User: Which surface of the target does this binder cover? The target is a DUF4325 domain-containing protein from Gammaproteobacteria, and the binder is a nanobody.

Target: MITRLVASLMKTLKIGSEFSKVPRGRYRTDGTASGERFREDFLRKRLSLLSAGEKLQIVIDDDVEGYGSSFLVEGFAGMVKYGYMHANELLSKIEIKIY

Starting nanobody: QVQLVESGGGVVQTGDSLMLSCTVSGHGASTWPMGWFRQTPRKQREFVAAIRGDGRSAIYGNSVKGRFTVSRDNAKNMVYLRMNSLKPEDTAVYFCAVPLFFLPGAVTEELVVYWGQGTQVTVSS

Here is the predicted structure of the unmutated complex.
Amino acid sequence: MITRLVASLMKTLKIGSEFSKVPRGRYRTDGTASGERFREDFLRKRLSLLSAGEKLQIVIDDDVEGYGSSFLVEGFAGMVKYGYMHANELLSKIEIKIY
Amino acid sequence: QVQLVESGGGVVQTGDSLMLSCTVSGHGASTWPMGWFRQTPRKQREFVAAIRGDGRSAIYGNSVKGRFTVSRDNAKNMVYLRMNSLKPEDTAVYFCAVPLFFLPGAVTEELVVYWGQGTQVTVSS
């Protein structure tokens, strides 16, 4: 029905509810809520499922106390740093939302 | 093929105002968050200010809050930094930058995916 079709046009990743309420650290060796784990197990997979022109809306939950720069760098900027995509491509595919 | 070109740097006196400009080129650039960083003679690179792609919100580093204003004109692909009440401590090379996203409290140089070449600002006593 129309609801299912609307959901397929906008993709959403809610960090707090789908990954962790306490995202922190750079690498898997820093813990289970690290930027590396988020990038490799969540973000890369979700971005690979996008069709041309689609965006992944990244929801920053109110329950998350805040994001350390280390998590954000390894989780998001790591996409460019490790060669998974160019910066302008990443900029076009994600959208940060704060509810 | 993304280019960021800063202008407006120079030598000024303590208490003066100065406006820096950044011309931004690249497909989709009018939707990107934009920011300013500065590097002091002691080689610290410090976050100065960032502005959301639509220009509706801005965040500032604590050392410049209340004195500096970041703004943008997306029709001209320009980003500005108005610097008021300048102090000798504001002496630095100022860089226009594209951080990956706009998030209060989390903008660091490691999130910057595009840098300009920098413009020197010198504030004399």

Advisor: It covers a largely hydrophobic patch formed by the target's helical residues Leu72, Val73, Phe76, Ala77, Ala87, Asn88, Leu90 and Leu91, plus Ile96 on a strand. The nanobody's CDR3 loop makes most of the contact, with help from CDR1. Numbering runs sequentially along each chain, without an antibody scheme. All structures and binding outcomes here are computed, not measured.

User: How does the variant with W32L and V113F bind compared with the starting design?

Advisor: It is predicted to bind more weakly, so the start remains the running best. Binder Phe113 reaches beyond valine's contact with target Ala87 to Ala77, Val80, Leu90 and Leu91. However, binder Leu32 only grazes target Leu91, where tryptophan lay against both it and Asn88, and binder Tyr114 loses its hydrogen bond to the target's Asn88 backbone. These losses may outweigh the gain.

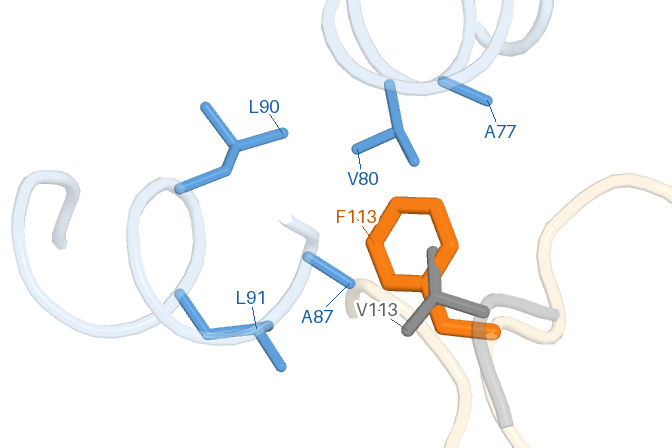
V113F with the old side chain in gray, the new one in orange, and target Ala77, Val80, Ala87, Leu90 and Leu91 in blue. Throughout, dashed lines are the polar contacts of just the one model drawn; the discussion ignores those that don't recur across predictions.

User: What do W32V, F101W and E110Y together do to affinity?

Advisor: They sharply reduce predicted affinity. The swaps replace binder Trp32 on target Leu91, binder Phe101 on target Leu72, Phe76 and Ile96, and binder Glu110, which forms a salt bridge with target Arg26. The variant cannot be placed reliably, so its contacts offer no explanation.

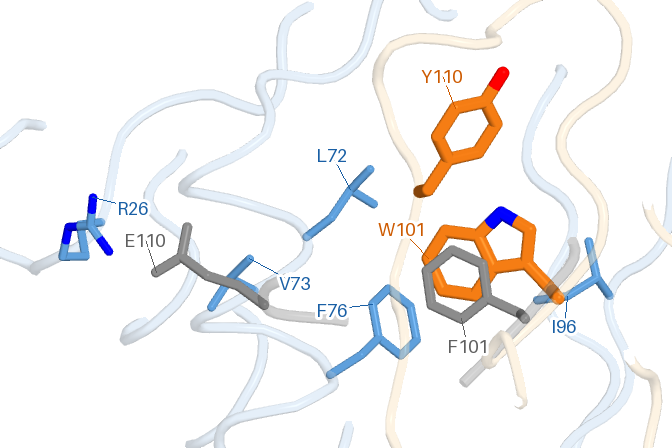
F101W and E110Y with target Arg26, Leu72, Val73, Phe76 and Ile96.

User: If I drop the variant with V98M and A106Y, do I miss a better binder?

Advisor: No, predicted binding declines steeply. In the running best, binder Val98 rests on target Leu91 and binder Ala106 skims target Leu72. Larger side chains may not fit, but there is no dependable model of the complex to confirm that.

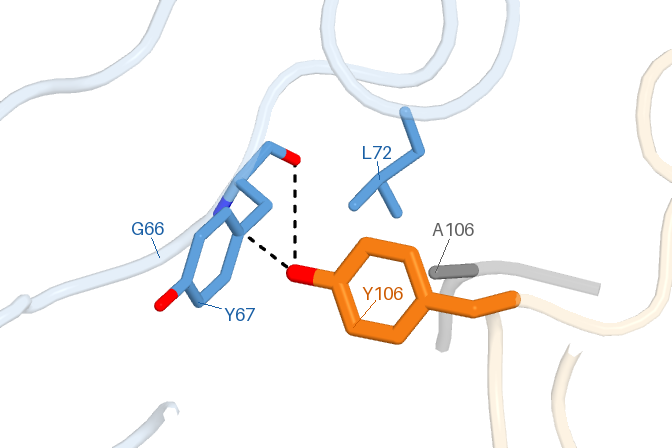
A106Y with target Gly66, Tyr67 and Leu72.

User: True or false: the variant with L100M, F101W and Y114F binds less tightly than the running best.

Advisor: True, it is predicted to bind less tightly. Binder Trp101 adds contact with target Ile60 and Tyr67, but binder Met100 gives up leucine's contact with target Leu91. Binder Phe114, lacking tyrosine's hydroxyl, loses the hydrogen bond to the target's Asn88 backbone. No single swap can be blamed.

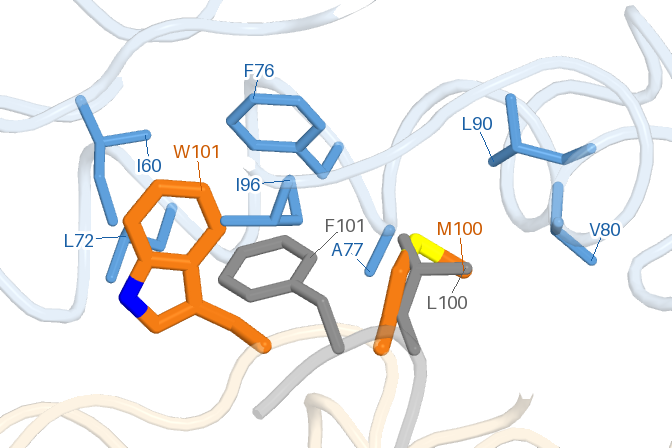
L100M and F101W with target residues including Ile60, Leu72, Phe76, Leu90 and Ile96.

User: True or false: P99I, L103E and Y114H make the nanobody a weaker binder.

Advisor: True, it becomes weaker in the prediction. Binder His114 loses tyrosine's hold on target Ala87, Asn88 and Leu91, and binder Ile99 loses proline's faint touch on Leu91. Binder Glu103 brings a charge near hydrophobic target Ile60 and Leu72, which is probably unfavorable. New contacts between the nanobody's N-terminus and target Asn88 apparently do not compensate.

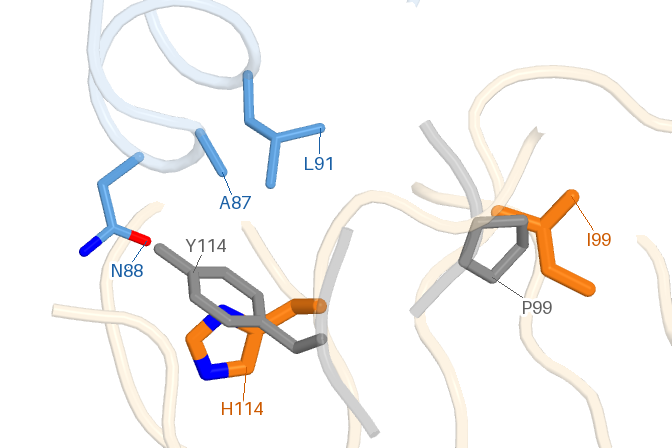
Y114H and P99I with target Ala87, Asn88 and Leu91.

User: Describe how the variant with D54S and S57T binds compared with the running best.

Advisor: It is predicted to bind more tightly, and both swaps are carried forward. Neither CDR2 position has a steady target contact before or after, so the contacts do not explain the gain.

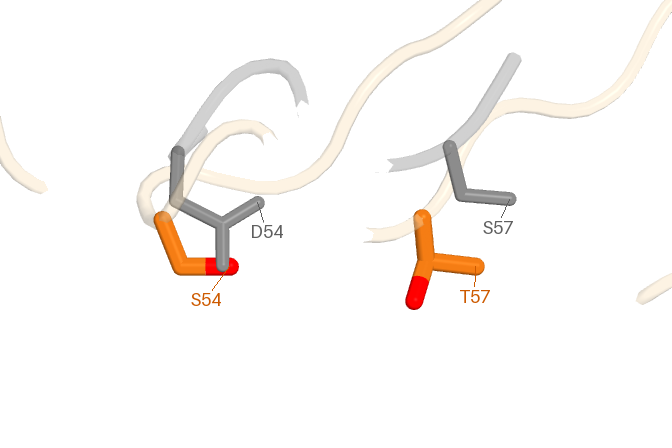
D54S and S57T, with no target residue close enough to be drawn.

User: What do F101V and T108A do to affinity?

Advisor: They leave predicted affinity about the same, and the running best stands. Binder Val101 keeps target Phe76 and Ile96 but loses Leu72, while binder position 108 stays marginal near target Ser69. The salt bridge to target Arg26 disappears and binder Arg52 settles against target Ile96, so the changes may offset each other.

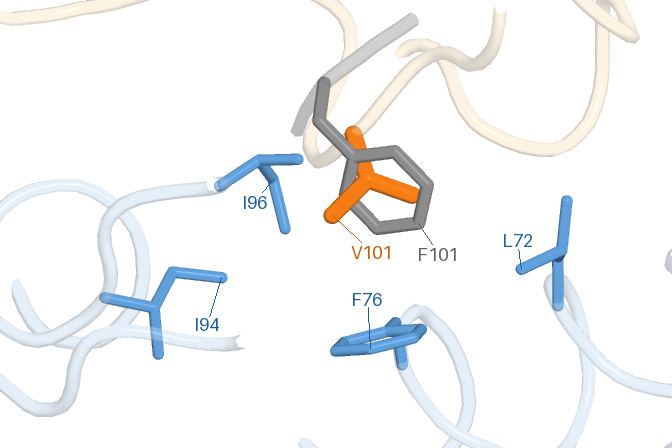
F101V with target Leu72, Phe76, Ile94 and Ile96.

User: Would dropping the variant with F102I and T108P mean missing a better binder?

Advisor: No, it is expected to bind about the same. Binder Ile102 loses only a glancing contact with target Ile98, and binder Pro108 brushes target Ser69 and Val73 as threonine does. The salt bridge to target Arg26 goes again, with no evident net cost.

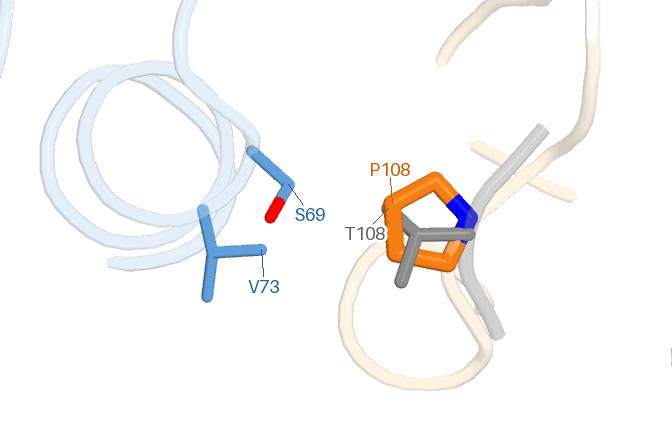
T108P with target Ser69 and Val73.

User: True or false: the V98M variant binds less tightly than the running best.

Advisor: True, it is predicted to bind far less tightly. Binder Val98 sits against target Leu91, and with methionine no trustworthy arrangement emerges. The position may need a compact side chain, either to fit the target or to support CDR3. That could also explain the earlier result with A106Y.

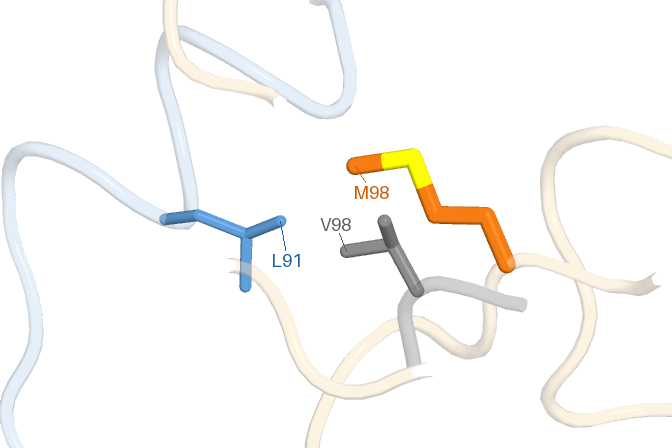
V98M with target Leu91.

User: True or false: F101W and V113A make the nanobody a weaker binder.

Advisor: True, modelled binding weakens. Binder Trp101 again reaches target Ile60 and Tyr67, but binder Leu100 comes off target Phe76 and the salt bridge is lost. Binder Ala113 hardly reaches target Ala87, where valine rested. Even with new CDR1 contacts to target Leu91 and Ser92, wider coverage does not bring a better result.

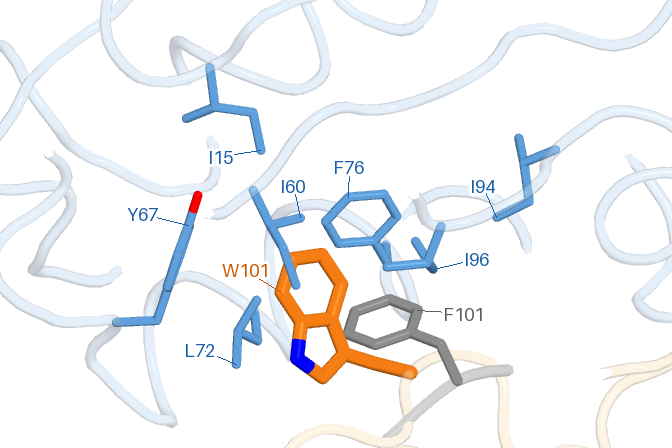
F101W with target residues including Ile60, Tyr67, Leu72, Phe76 and Ile96.

User: How does the variant with P104S and Y114R compare with the running best?

Advisor: It is predicted to bind far more weakly. Binder Ser104 loses proline's light touch on target Ile98, and binder Arg114 keeps none of tyrosine's contacts with target Ala87, Asn88 and Leu91. A flexible, charged side chain plausibly suits that surface poorly, although the swaps are not separated here.

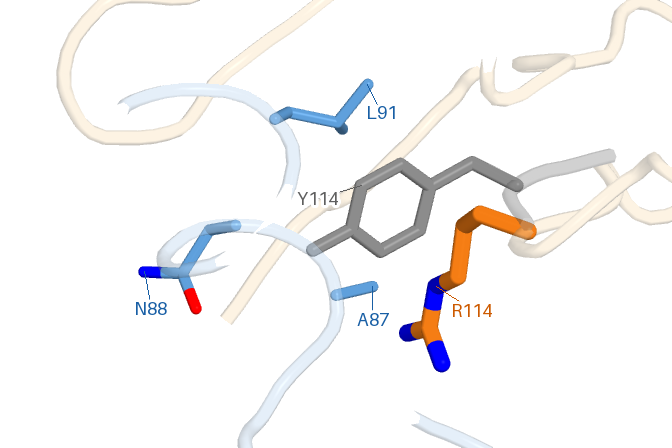
Y114R with target Ala87, Asn88 and Leu91.

User: What do E110F, L111I and Y114R do to affinity?

Advisor: They greatly reduce computed affinity, and the nanobody sits differently. Binder Phe110 loses glutamate's contacts with target Arg26 and Val73. Binder position 111 moves from target Leu72 and Val73 to Leu91, and binder position 114 leaves the helix to hydrogen-bond with the target's Ile98 backbone. The new contacts probably reflect the overall shift more than local preferences.

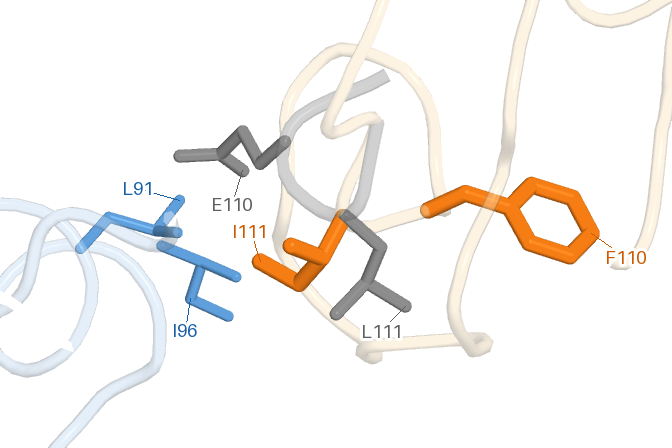
L111I and E110F with target Leu91 and Ile96, the old binder laid onto the new pose.

User: If I leave out the variant with R52S and V113P, do I miss a better binder?

Advisor: No, predicted binding is about the same. Binder Ser52 loses arginine's hydrogen bond to the target's Ile96 backbone and its contact with Ile98, which binder Thr57 picks up. Binder Pro113 rests on target Ala87 as valine does. Elsewhere, gains at target Leu91 and Ser92 may balance losses at Arg26, Ile60 and Phe76.

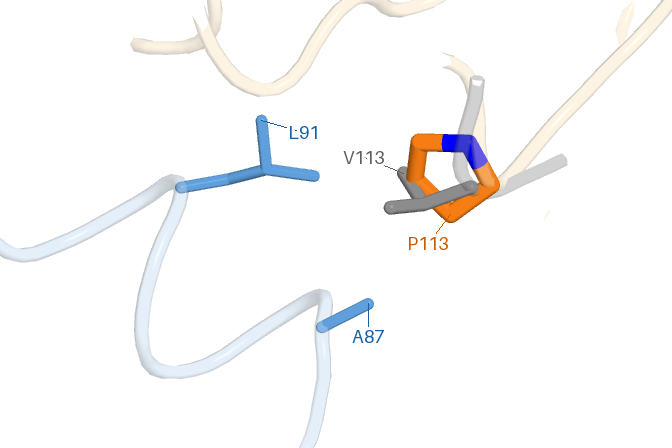
V113P with target Ala87 and Leu91.

User: True or false: the W32Y variant binds less tightly than the running best.

Advisor: True, its modelled binding is weaker. Either ring at binder position 32 lies against target Leu91, so the contacts do not explain the drop.

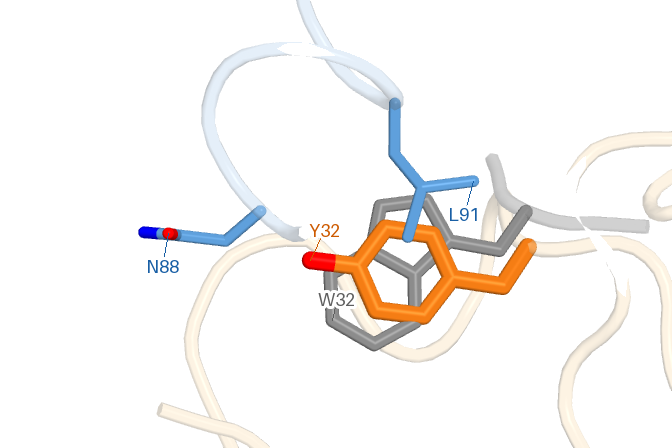
W32Y with target Asn88 and Leu91.

User: True or false: T108L makes the nanobody a weaker binder.

Advisor: False, it is predicted to be stronger, and this variant becomes the running best. Binder Thr108 only skims target Ser69 and Val73, whereas leucine nestles against target Ser69 and Leu72. Its longer hydrophobic side chain probably fills space that threonine, alanine and proline leave open. Binder Val113 also gains target Leu91, and the improvement comes despite losing the salt bridge.

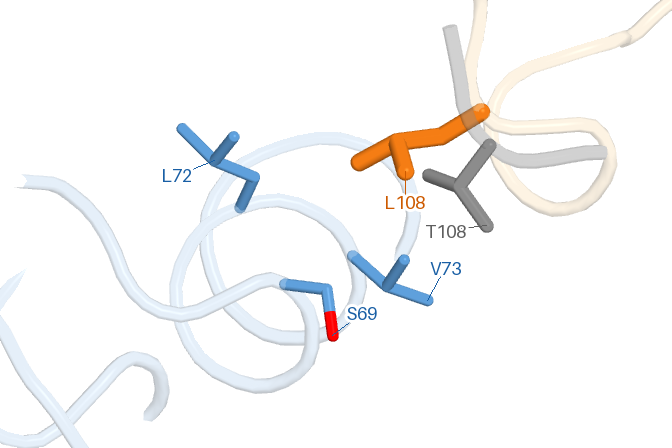
T108L with target Ser69, Leu72 and Val73.

User: Describe how the variant with L108N and L111I binds compared with the running best.

Advisor: It is expected to bind more weakly, so both leucines stay. Binder Asn108 hydrogen-bonds to target Ser69 but gives up Leu72, while binder Ile111 keeps target Leu72 and Val73. Lost hydrophobic contact at position 108 is a plausible cause, though isoleucine's different shape may contribute.

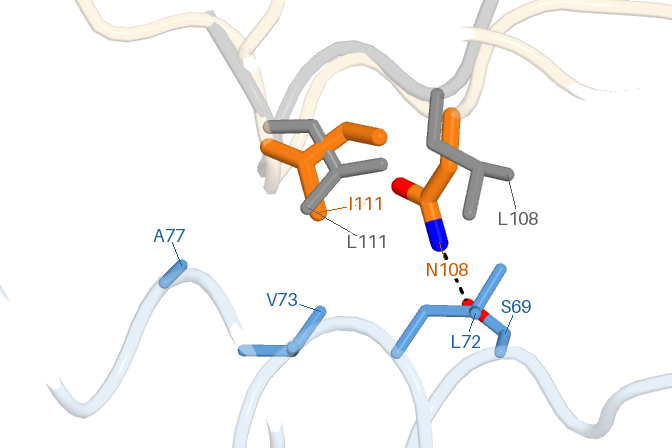
L111I and L108N with target Ser69, Leu72, Val73 and Ala77.

User: What do W32Y, R52S and L103V do to affinity?

Advisor: They raise predicted affinity, and all three join the running best. Binder Tyr32 adds target Ser92 to tryptophan's contacts with Asn88 and Leu91. Where binder Arg52 only grazed target Ile98, serine hydrogen-bonds to target Glu95 and lies against Ile96. Binder Val103 trades leucine's contact with target Ile60 for Tyr67 and Leu72.

Backbone hydrogen bonds also form from binder Thr31 to target Lys55 and from binder Ser54 to target Glu95, while binder Leu100 and Phe101 shed some helix contacts. Since W32Y alone fares worse and R52S with V113P changes little, the gain may depend on the loops settling together. No one swap earns the credit.

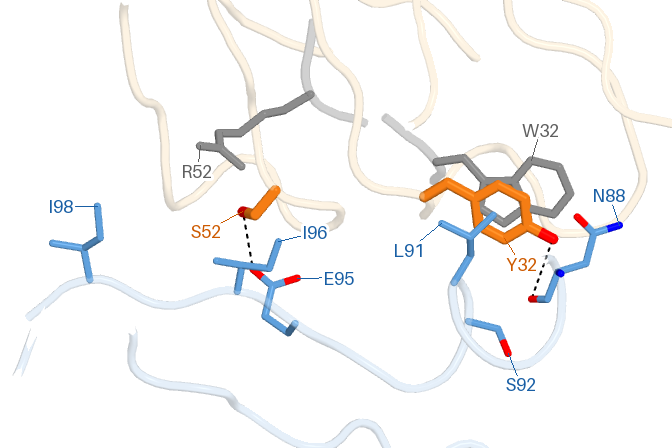
W32Y and R52S with target Asn88, Leu91, Ser92, Glu95, Ile96 and Ile98.

User: Which design is best overall?

Advisor: The one carrying W32Y, R52S, D54S, S57T, L103V and T108L. It is predicted to bind far better than the start, with a confidently modelled interface.

Final nanobody: QVQLVESGGGVVQTGDSLMLSCTVSGHGASTYPMGWFRQTPRKQREFVAAISGSGRTAIYGNSVKGRFTVSRDNAKNMVYLRMNSLKPEDTAVYFCAVPLFFVPGAVLEELVVYWGQGTQVTVSS

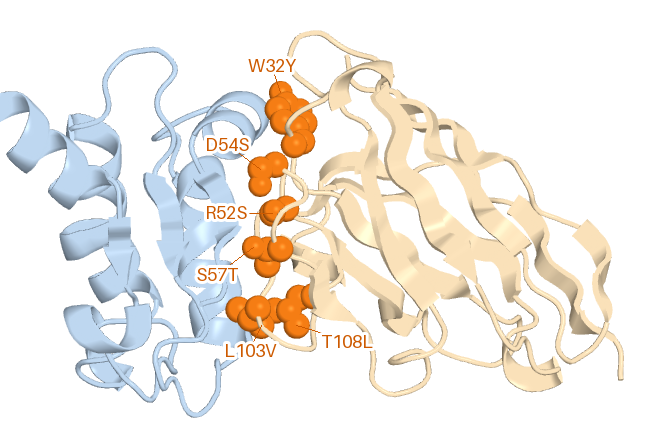
The whole final complex, with the target in pale blue, the binder in pale orange and the side chains that differ from the start as orange spheres.

User: What does this target want from a binder?

Advisor: The predictions favor a hydrophobic CDR3. Binder Val98 and Leu100 cover target Leu91, while binder Phe101 lies among target Ile58, Ile60, Phe76, Ile94 and Ile96. Binder Phe102, Val103 and Pro104 extend over target Ile60 and Tyr67, and binder Leu108 and Leu111 meet target Leu72. Single swaps most directly support compact valine at 98 and leucine at 108.

Around that core, they favor aromatic side chains at binder positions 32 and 114, beside target Asn88. In the final combination, small hydroxyl-bearing residues at binder positions 52, 54 and 57 hydrogen-bond to the target strand at Glu95 and Ile96. The salt bridge to target Arg26 appears dispensable.

On the binder, the predictions argue against methionine at 98 and against W32Y on its own. Every variant with tryptophan at 101 or without tyrosine at 114 also fares worse, though always alongside other swaps.